Designing a minibinder against a NIPSNAP family protein

A tryptophan near the start of the target chain was the landmark of this site. Beyond it lay a stretch of helices and strands that mixed hydrophobic and acidic side chains. The target was a NIPSNAP family protein from Alphaproteobacteria, or possibly one domain of it.

Target sequence: MTWSDMMERVHEVVSGQIRLSHRAQFFKLHSTVLLPIMRDVGVRPVKLLITEIGHYGRFLDIYAYNNLAEYEELTDRLLQHPSMPKYYEDVGQCISGSIEVQIMQELPYAAEWVEA

The binder had 87 residues in three helices, the second of which made most of the contacts.

Starting sequence: MSEKEKKRKIEELMERLAEEGKASVRHYRDILNEAMLEQIIRVFQKLFEFLLNYNFKASPEQKKEALNEFAERVEKALREEVKRAKQ

Co-folded model of the target and the binder:
Amino acid sequence: MTWSDMMERVHEVVSGQIRLSHRAQFFKLHSTVLLPIMRDVGVRPVKLLITEIGHYGRFLDIYAYNNLAEYEELTDRLLQHPSMPKYYEDVGQCISGSIEVQIMQELPYAAEWVEA
Amino acid sequence: MSEKEKKRKIEELMERLAEEGKASVRHYRDILNEAMLEQIIRVFQKLFEFLLNYNFKASPEQKKEALNEFAERVEKALREEVKRAKQ
């Protein structure tokens, strides 16, 4: 088994805390700026989640990639997109504390349990 | 956030990413080659860039300086850790 075989079906997991006073602004920026750019670039969301009970105001975004090479290519396109600097400035005002980003691997047994 | 506090927190972020990167290198030490190491480094650099954008509102010049410093500190730390892990 090679490194490339081990690093297939990877996910980027992004999480953070939305400021209570800026929830509507966050959702507007997310749905009308970020996600259309991601669609244009080719980044594929799997789940876009918000806490309803628990740590109120947390979000969790999960994006899927075929492998780390695709992650690198699509991430380069996203980071260089001319509309992203404005987005980061605007959305940063909606976030409390720090954003966290992780690269996670699908568990080898997940397909047996996860429904299509 | 003041510019001094921003600089300090970016330093802390680089230290955290260096530690996480070293742990990855140690974890994969038995199969790690140069191509894999380069890919790990590029992935951490992209994570760093996302965090600079989201958390610090860094100017283009500040981002360029921080990315250069990432190469000098974090990439170097990972390459040194490979040498230690393969002894």
């Amino acid at each position: 088994m090679t490194w490339s075989d081990m690093m297939e079906r990877v996910h980027e997991v992004v999480s953070g805390q939305i400021r209570l006073s800026h929830r509507a602004q966050f959702f507007k920026l997310h749905s009308t700026v970020l996600l259309p750019i991601m669609r244009d670039v080719g980044v594929r969301p799997v789940k876009l989640l918000i806490t309803e009970i628990g740590h109120y105001g947390r979000f969790l975004d999960i994006y899927a990639y075929n492998n780390l090479a695709e992650y690198e290519e699509l991430t380069d396109r996203l980071l260089q997109h001319p509309s992203m600097p404005k987005y980061y400035e605007d959305v940063g005002q909606c976030i409390s504390g720090s954003i966290e980003v992780q690269i996670m691997q699908e568990l080898p047994y997940a397909a047996e349990w996860v429904e299509a | 956030m003041s510019e001094k506090e921003k600089k300090r927190k970016i330093e802390e972020l680089m230290e955290r990413l260096a530690e996480e990167g070293k742990a990855s290198v140690r974890h994969y030490r038995d199969i790690l080659n140069e191509a894999m190491l380069e890919q790990i480094i590029r992935v951490f650099q992209k994570l760093f860039e996302f965090l600079l954008n989201y958390n610090f509102k860094a100017s283009p010049e500040q981002k360029k300086e921080a990315l250069n410093e990432f190469a000098e500190r974090v990439e170097k730390a990972l390459r040194e850790e490979v040498k230690r892990a393969k002894q």

All the structures and binding changes here were predicted by computer, and none was observed in an experiment.

1. The first design was R42S/K46F/K57Y. Binder Arg42 had formed a salt bridge with target Glu72, and Lys46 one with Asp76, while Lys57, in a loop, only grazed the target. Introduced together, the replacements gave a lower predicted affinity, and the starting design stayed. The variant could not be placed reliably on the target. Losing the salt bridges was a plausible cause, though no single replacement could be blamed.

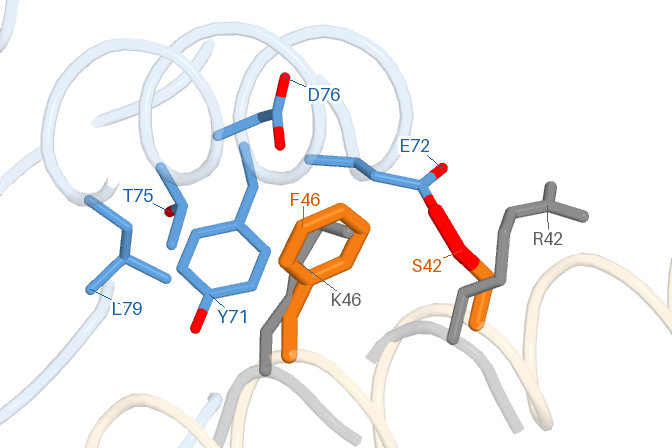
K46F and R42S near target Glu72, Thr75 and Asp76, with old side chains in gray, new ones in orange and target residues in blue. Dashes in these pictures mark polar contacts in a single prediction; the text goes by what most predictions agree on, which may be fewer bonds.

2. Next came R16I/Y28R/L47Y. Binder Arg16 had no lasting contact, Tyr28 lay against target Trp3, Met6 and Met7, and Leu47 against Val101 and Ile103. When these replacements entered the running best, predicted binding was greatly weakened. No dependable pose emerged. A charge at one hydrophobic patch, extra bulk at the other, or both may have been responsible.

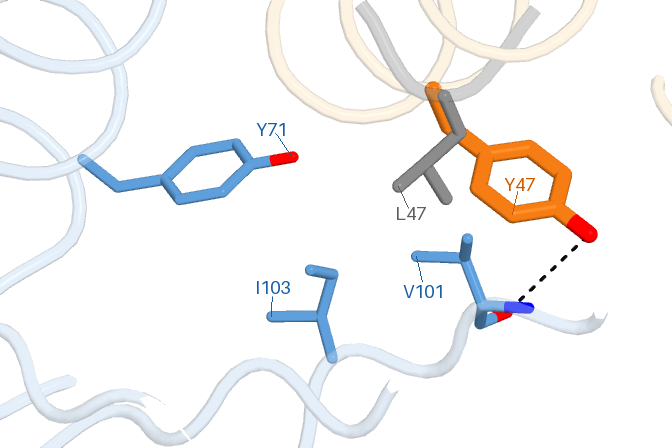
L47Y beside target Tyr71, Val101 and Ile103.

3. K46Y changed only the helix 2 lysine that lay along target Glu72 and Thr75 and paired with Asp76. The variant behaved in the model as a severely compromised binder. Its placement was uncertain, but an uncharged ring probably made a poor substitute for a flexible cation between acidic residues.

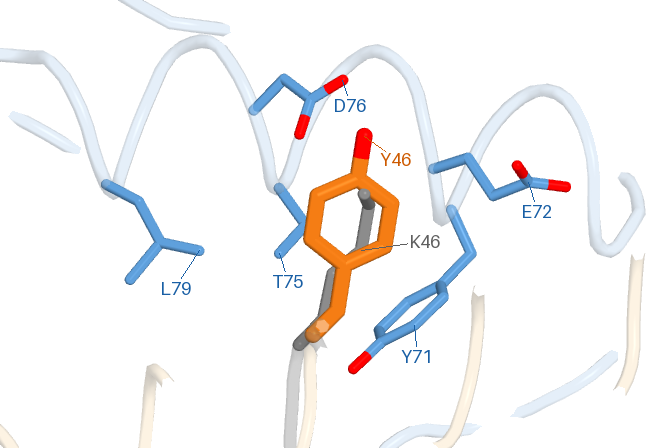
K46Y, laid onto the earlier design's pose, near target Glu72, Thr75 and Asp76.

4. F50K replaced a helix 2 phenylalanine that rested on target Thr75, Leu78 and Leu79. What we got was a large improvement in predicted binding, and this became the running best. Lys50 kept Thr75 and reached target Glu12, on a strand, to form a salt bridge. Binder Leu51 gained Glu100 and Val101, and Tyr54 gained Val14, while Val43 eased away from Tyr71. The new charge pair, with closer seating against the strands, apparently outweighed the lost hydrophobic contacts.

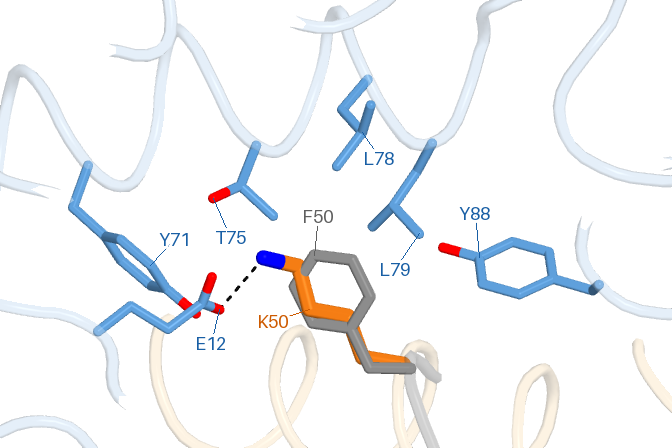
F50K among target Glu12, Thr75, Leu78 and Leu79.

5. L51Q altered the neighboring leucine, which now touched target Glu100 and Val101. The replacement gave a conserved predicted affinity and was not kept. Glutamine touched the same residues, and binder Lys50 added Val101, suggesting that position 51 did not need a strictly hydrophobic side chain.

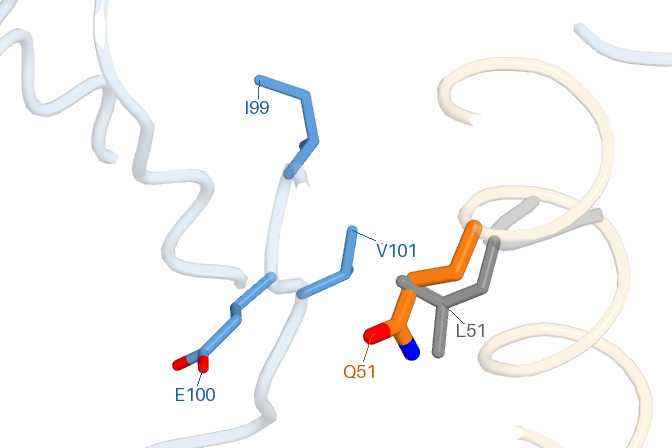
L51Q beside target Ile99, Glu100 and Val101.

6. Y28P removed the helix 1 ring that covered target Trp3, Met6 and Met7. When it was introduced into the running best, modelled binding was sharply weakened. The complex could not be modelled with confidence. Proline offers little surface and lacks the backbone hydrogen that a helix uses, so both packing and fold may have suffered.

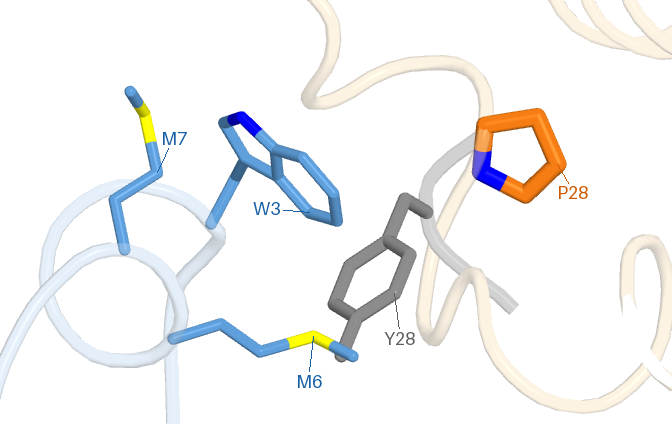
Y28P near target Trp3, Met6 and Met7.

7. Y54V shortened a helix 2 residue nestled among target Val14, Tyr88, Val91, Ile99 and Val101. This variant was predicted to be a poorer binder. Valine reached only Tyr88 and Ile99, and binder Lys50 lost its packing against Glu12. The hydrophobic pocket seemed to call for a larger side chain.

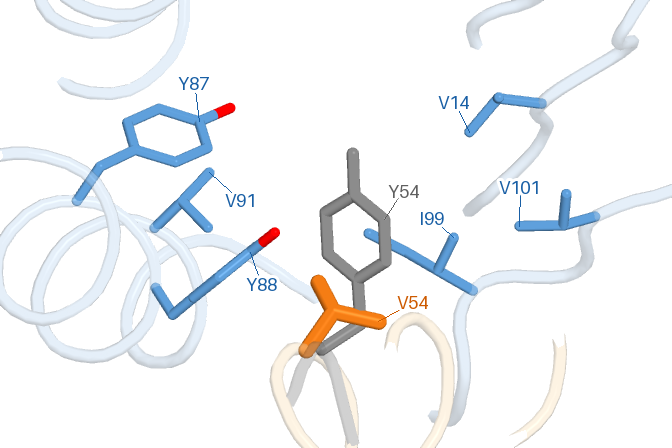
Y54V among target Val14, Tyr88, Val91, Ile99 and Val101.

8. L51Q/K57P/E75T changed the leucine beside target Glu100 and Val101, a loop lysine that brushed target Glu89, and a helix 3 glutamate with no stable contact. What we got was no real shift in predicted binding, so the running best stood. Gln51 kept the leucine's partners, while Pro57 and Thr75 of the binder held no target residue. Small gains and a loss in packing elsewhere may have balanced out.

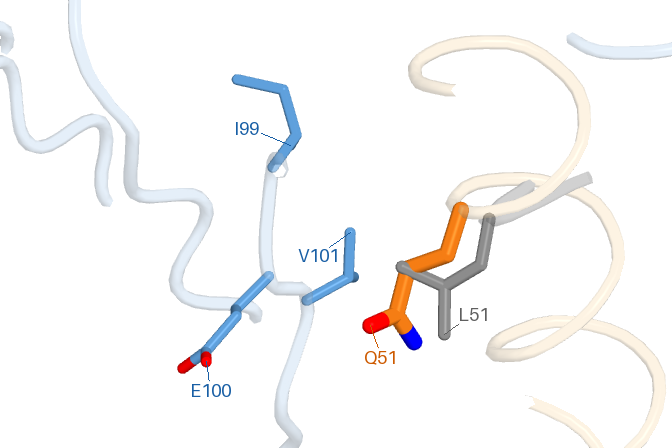
L51Q with target Ile99, Glu100 and Val101.

9. I31V trimmed a binder loop residue that leaned on target Met6. It gave an essentially unchanged computed affinity and was set aside. Valine no longer held Met6, which suggested that this contact contributed little.

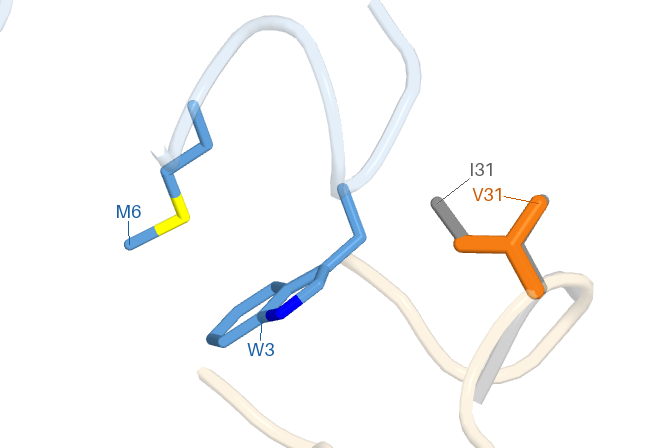
I31V near target Trp3 and Met6.

10. Y28W/I31V/V43K combined that trim with changes to Tyr28, on the target's tryptophan and methionines, and to Val43, which skimmed target Leu68, Tyr71, Glu72 and Ile103. When all three were introduced, predicted binding was much weaker. Trp28 kept Trp3 and Met6 but missed Met7, and Lys43 met Leu68 and Ile103. Binder Gln39 lost its hydrogen bond to Glu72, and Glu49 came near the like-charged Asp76. Since I31V alone had been neutral, suspicion fell on the larger ring or on lysine's hydrophobic surroundings.

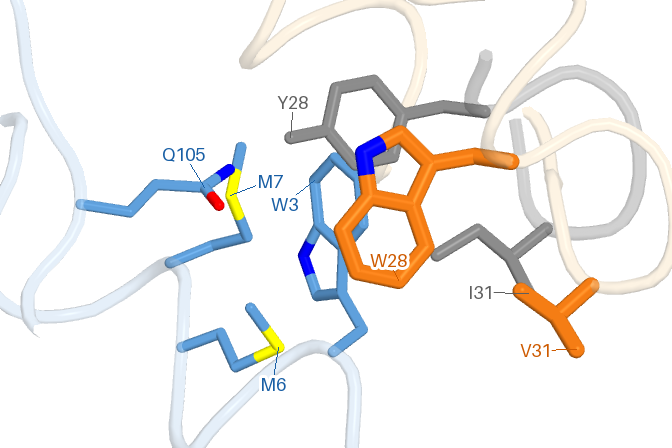
Y28W and I31V near target Trp3, Met6, Met7 and Gln105.

11. K4E reversed a charge early in helix 1, where the lysine had no regular partner on the target. The variant behaved in the model as equivalent to the running best and was not adopted. Glutamate found no partner either, presumably being too far away to matter.

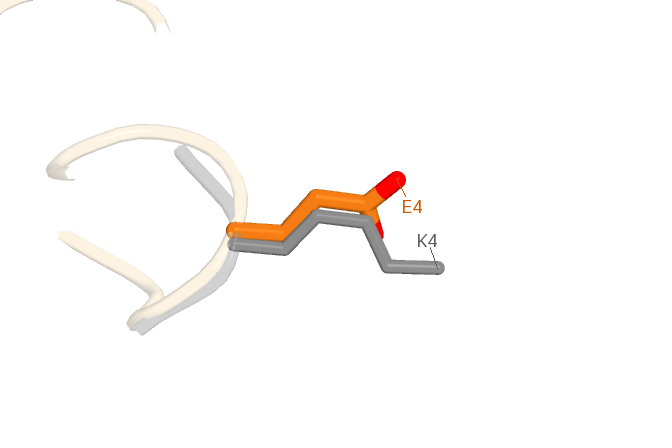
K4E, with no target residue close enough to be drawn.

12. K50V took away the lysine that touched target Thr75 and paired with Glu12. What followed was a decline in predicted binding. Valine touched only Leu79, and binder Lys46 lost its contact with Glu72. Both a large and a small hydrophobic residue had now trailed lysine here, pointing to the salt bridge as the likely advantage.

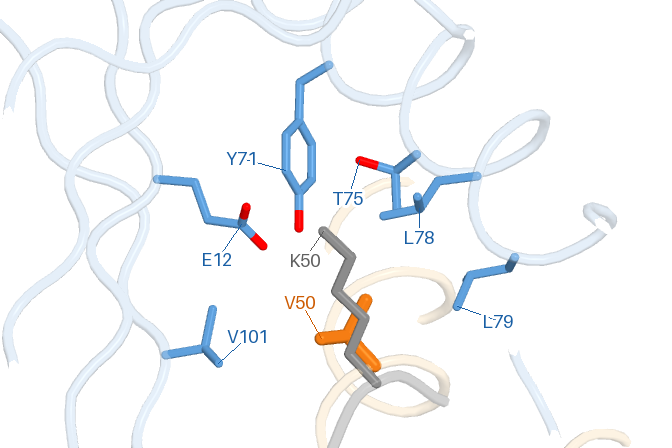
K50V among target Glu12, Thr75, Leu78 and Leu79.

13. N53V replaced a helix 2 asparagine lying against target Tyr88. It gave a severely reduced predicted affinity. Valine still touched Tyr88, but binder Leu51 lost Glu100, and Tyr54 lost Val14 and Val91. A side chain branched so near the backbone may have unseated its neighbors.

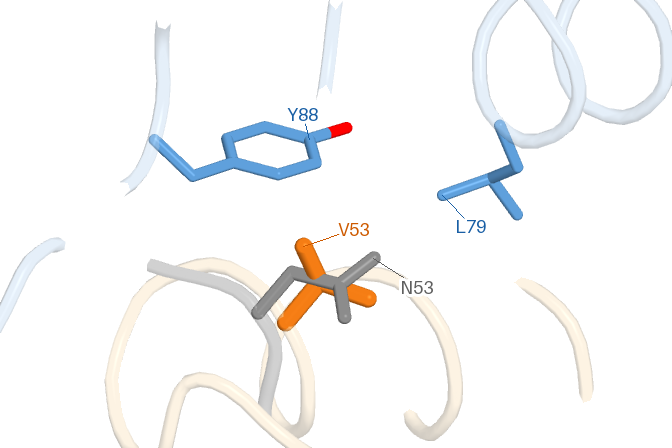
N53V beside target Leu79 and Tyr88.

14. E49F put a ring in place of the helix 2 glutamate resting on target Leu79. When it entered the running best, computed binding was weakened. Phenylalanine also touched Leu79, and binder Val43 gained Tyr71, so the contacts did not explain the decline.

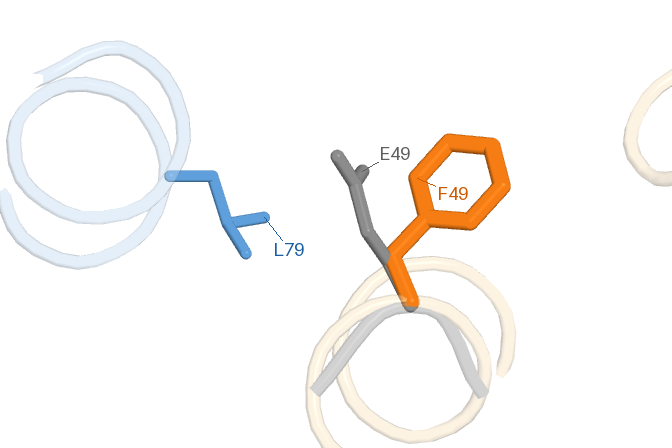
E49F beside target Leu79.

15. R42F removed the helix 2 arginine paired with target Glu72. This variant was modelled as a far poorer binder. The ring still touched Glu72 but could not form a salt bridge, the probable reason for the drop. Binder Lys46 also lost Glu72, and Tyr28 lost Met7.

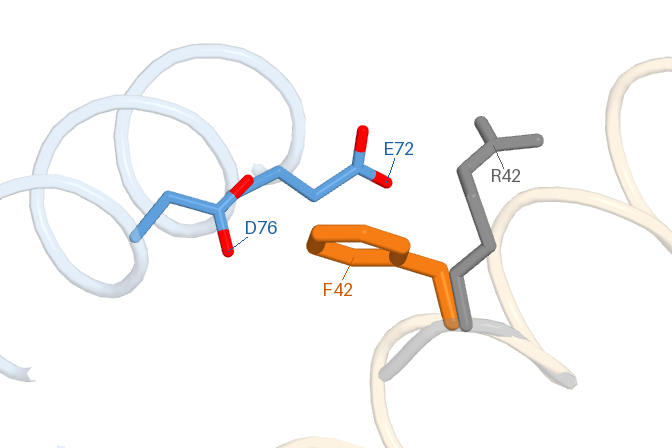
R42F near target Glu72 and Asp76.

16. I31V/M36D/N53H changed residues that touched target Met6, Trp3 and Tyr88, respectively. What we got was an improvement in predicted binding, and all three replacements joined the running best. Val31 only brushed the target, Asp36 stayed against Trp3, His53 stayed against Tyr88, and binder Leu32 newly reached Trp3. That added packing, or a histidine ring against the tyrosine, may have helped. I31V alone had been neutral, and the other two were never separated.

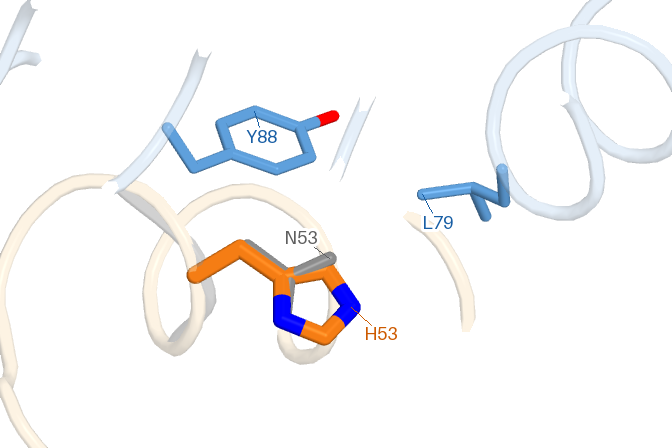
N53H beside target Leu79 and Tyr88.

17. K4E/I10V/A85L changed two positions in helix 1 and one in helix 3, none in lasting contact with the target. Together they gave a conserved predicted affinity and were not carried forward. The new side chains also stayed off the interface, which probably explained the result.

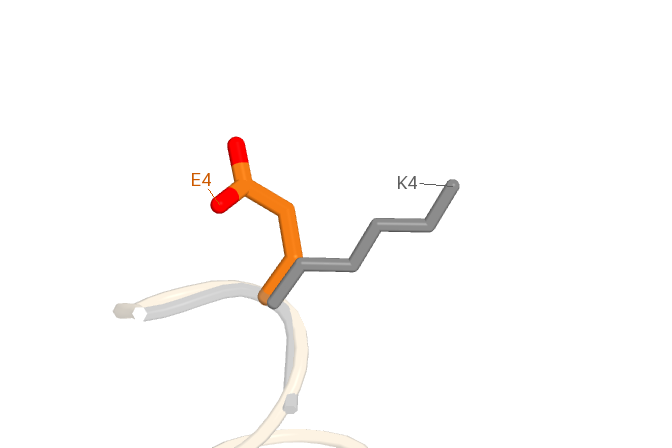
K4E, shown without target residues because none lay near enough.

The best design overall was design 16, which carried I31V/M36D/F50K/N53H and was predicted to bind far better than the start, with a confidently modelled interface.

Final sequence: MSEKEKKRKIEELMERLAEEGKASVRHYRDVLNEADLEQIIRVFQKLFEKLLHYNFKASPEQKKEALNEFAERVEKALREEVKRAKQ

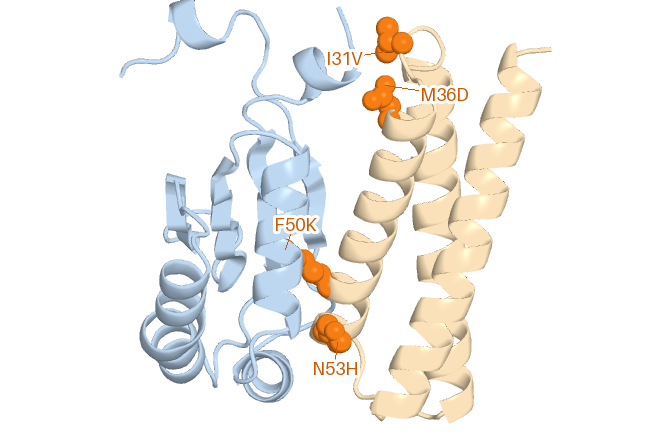
The whole final complex, with the target in pale blue, the binder in pale orange and side chains that differ from the start as orange spheres.

So what did this target want from a binder? The predictions favored long, positively charged side chains along helix 2, with binder Arg42, Lys46 and Lys50 facing target Glu72, Asp76 and Glu12. They also favored a tyrosine at each end of the interface, Tyr28 on the target's tryptophan and methionines and Tyr54 in the pocket around Val91 and Ile99. Binder Leu47 on the strands, and hydrogen bonds from Gln39 to Trp3 and Glu72 and from Asn55 to the Ile99 backbone, were present at start and finish but never tested alone. His53 and Asp36 were favored only as part of a combination, while position 31 tolerated valine and position 51 glutamine.

The predictions argued against hydrophobic replacements at binder positions 42, 46 and 50, proline at 28, phenylalanine at 49, and valine at 53 or 54. Along the middle of helix 2, they favored matching the target's charges over adding hydrophobic surface.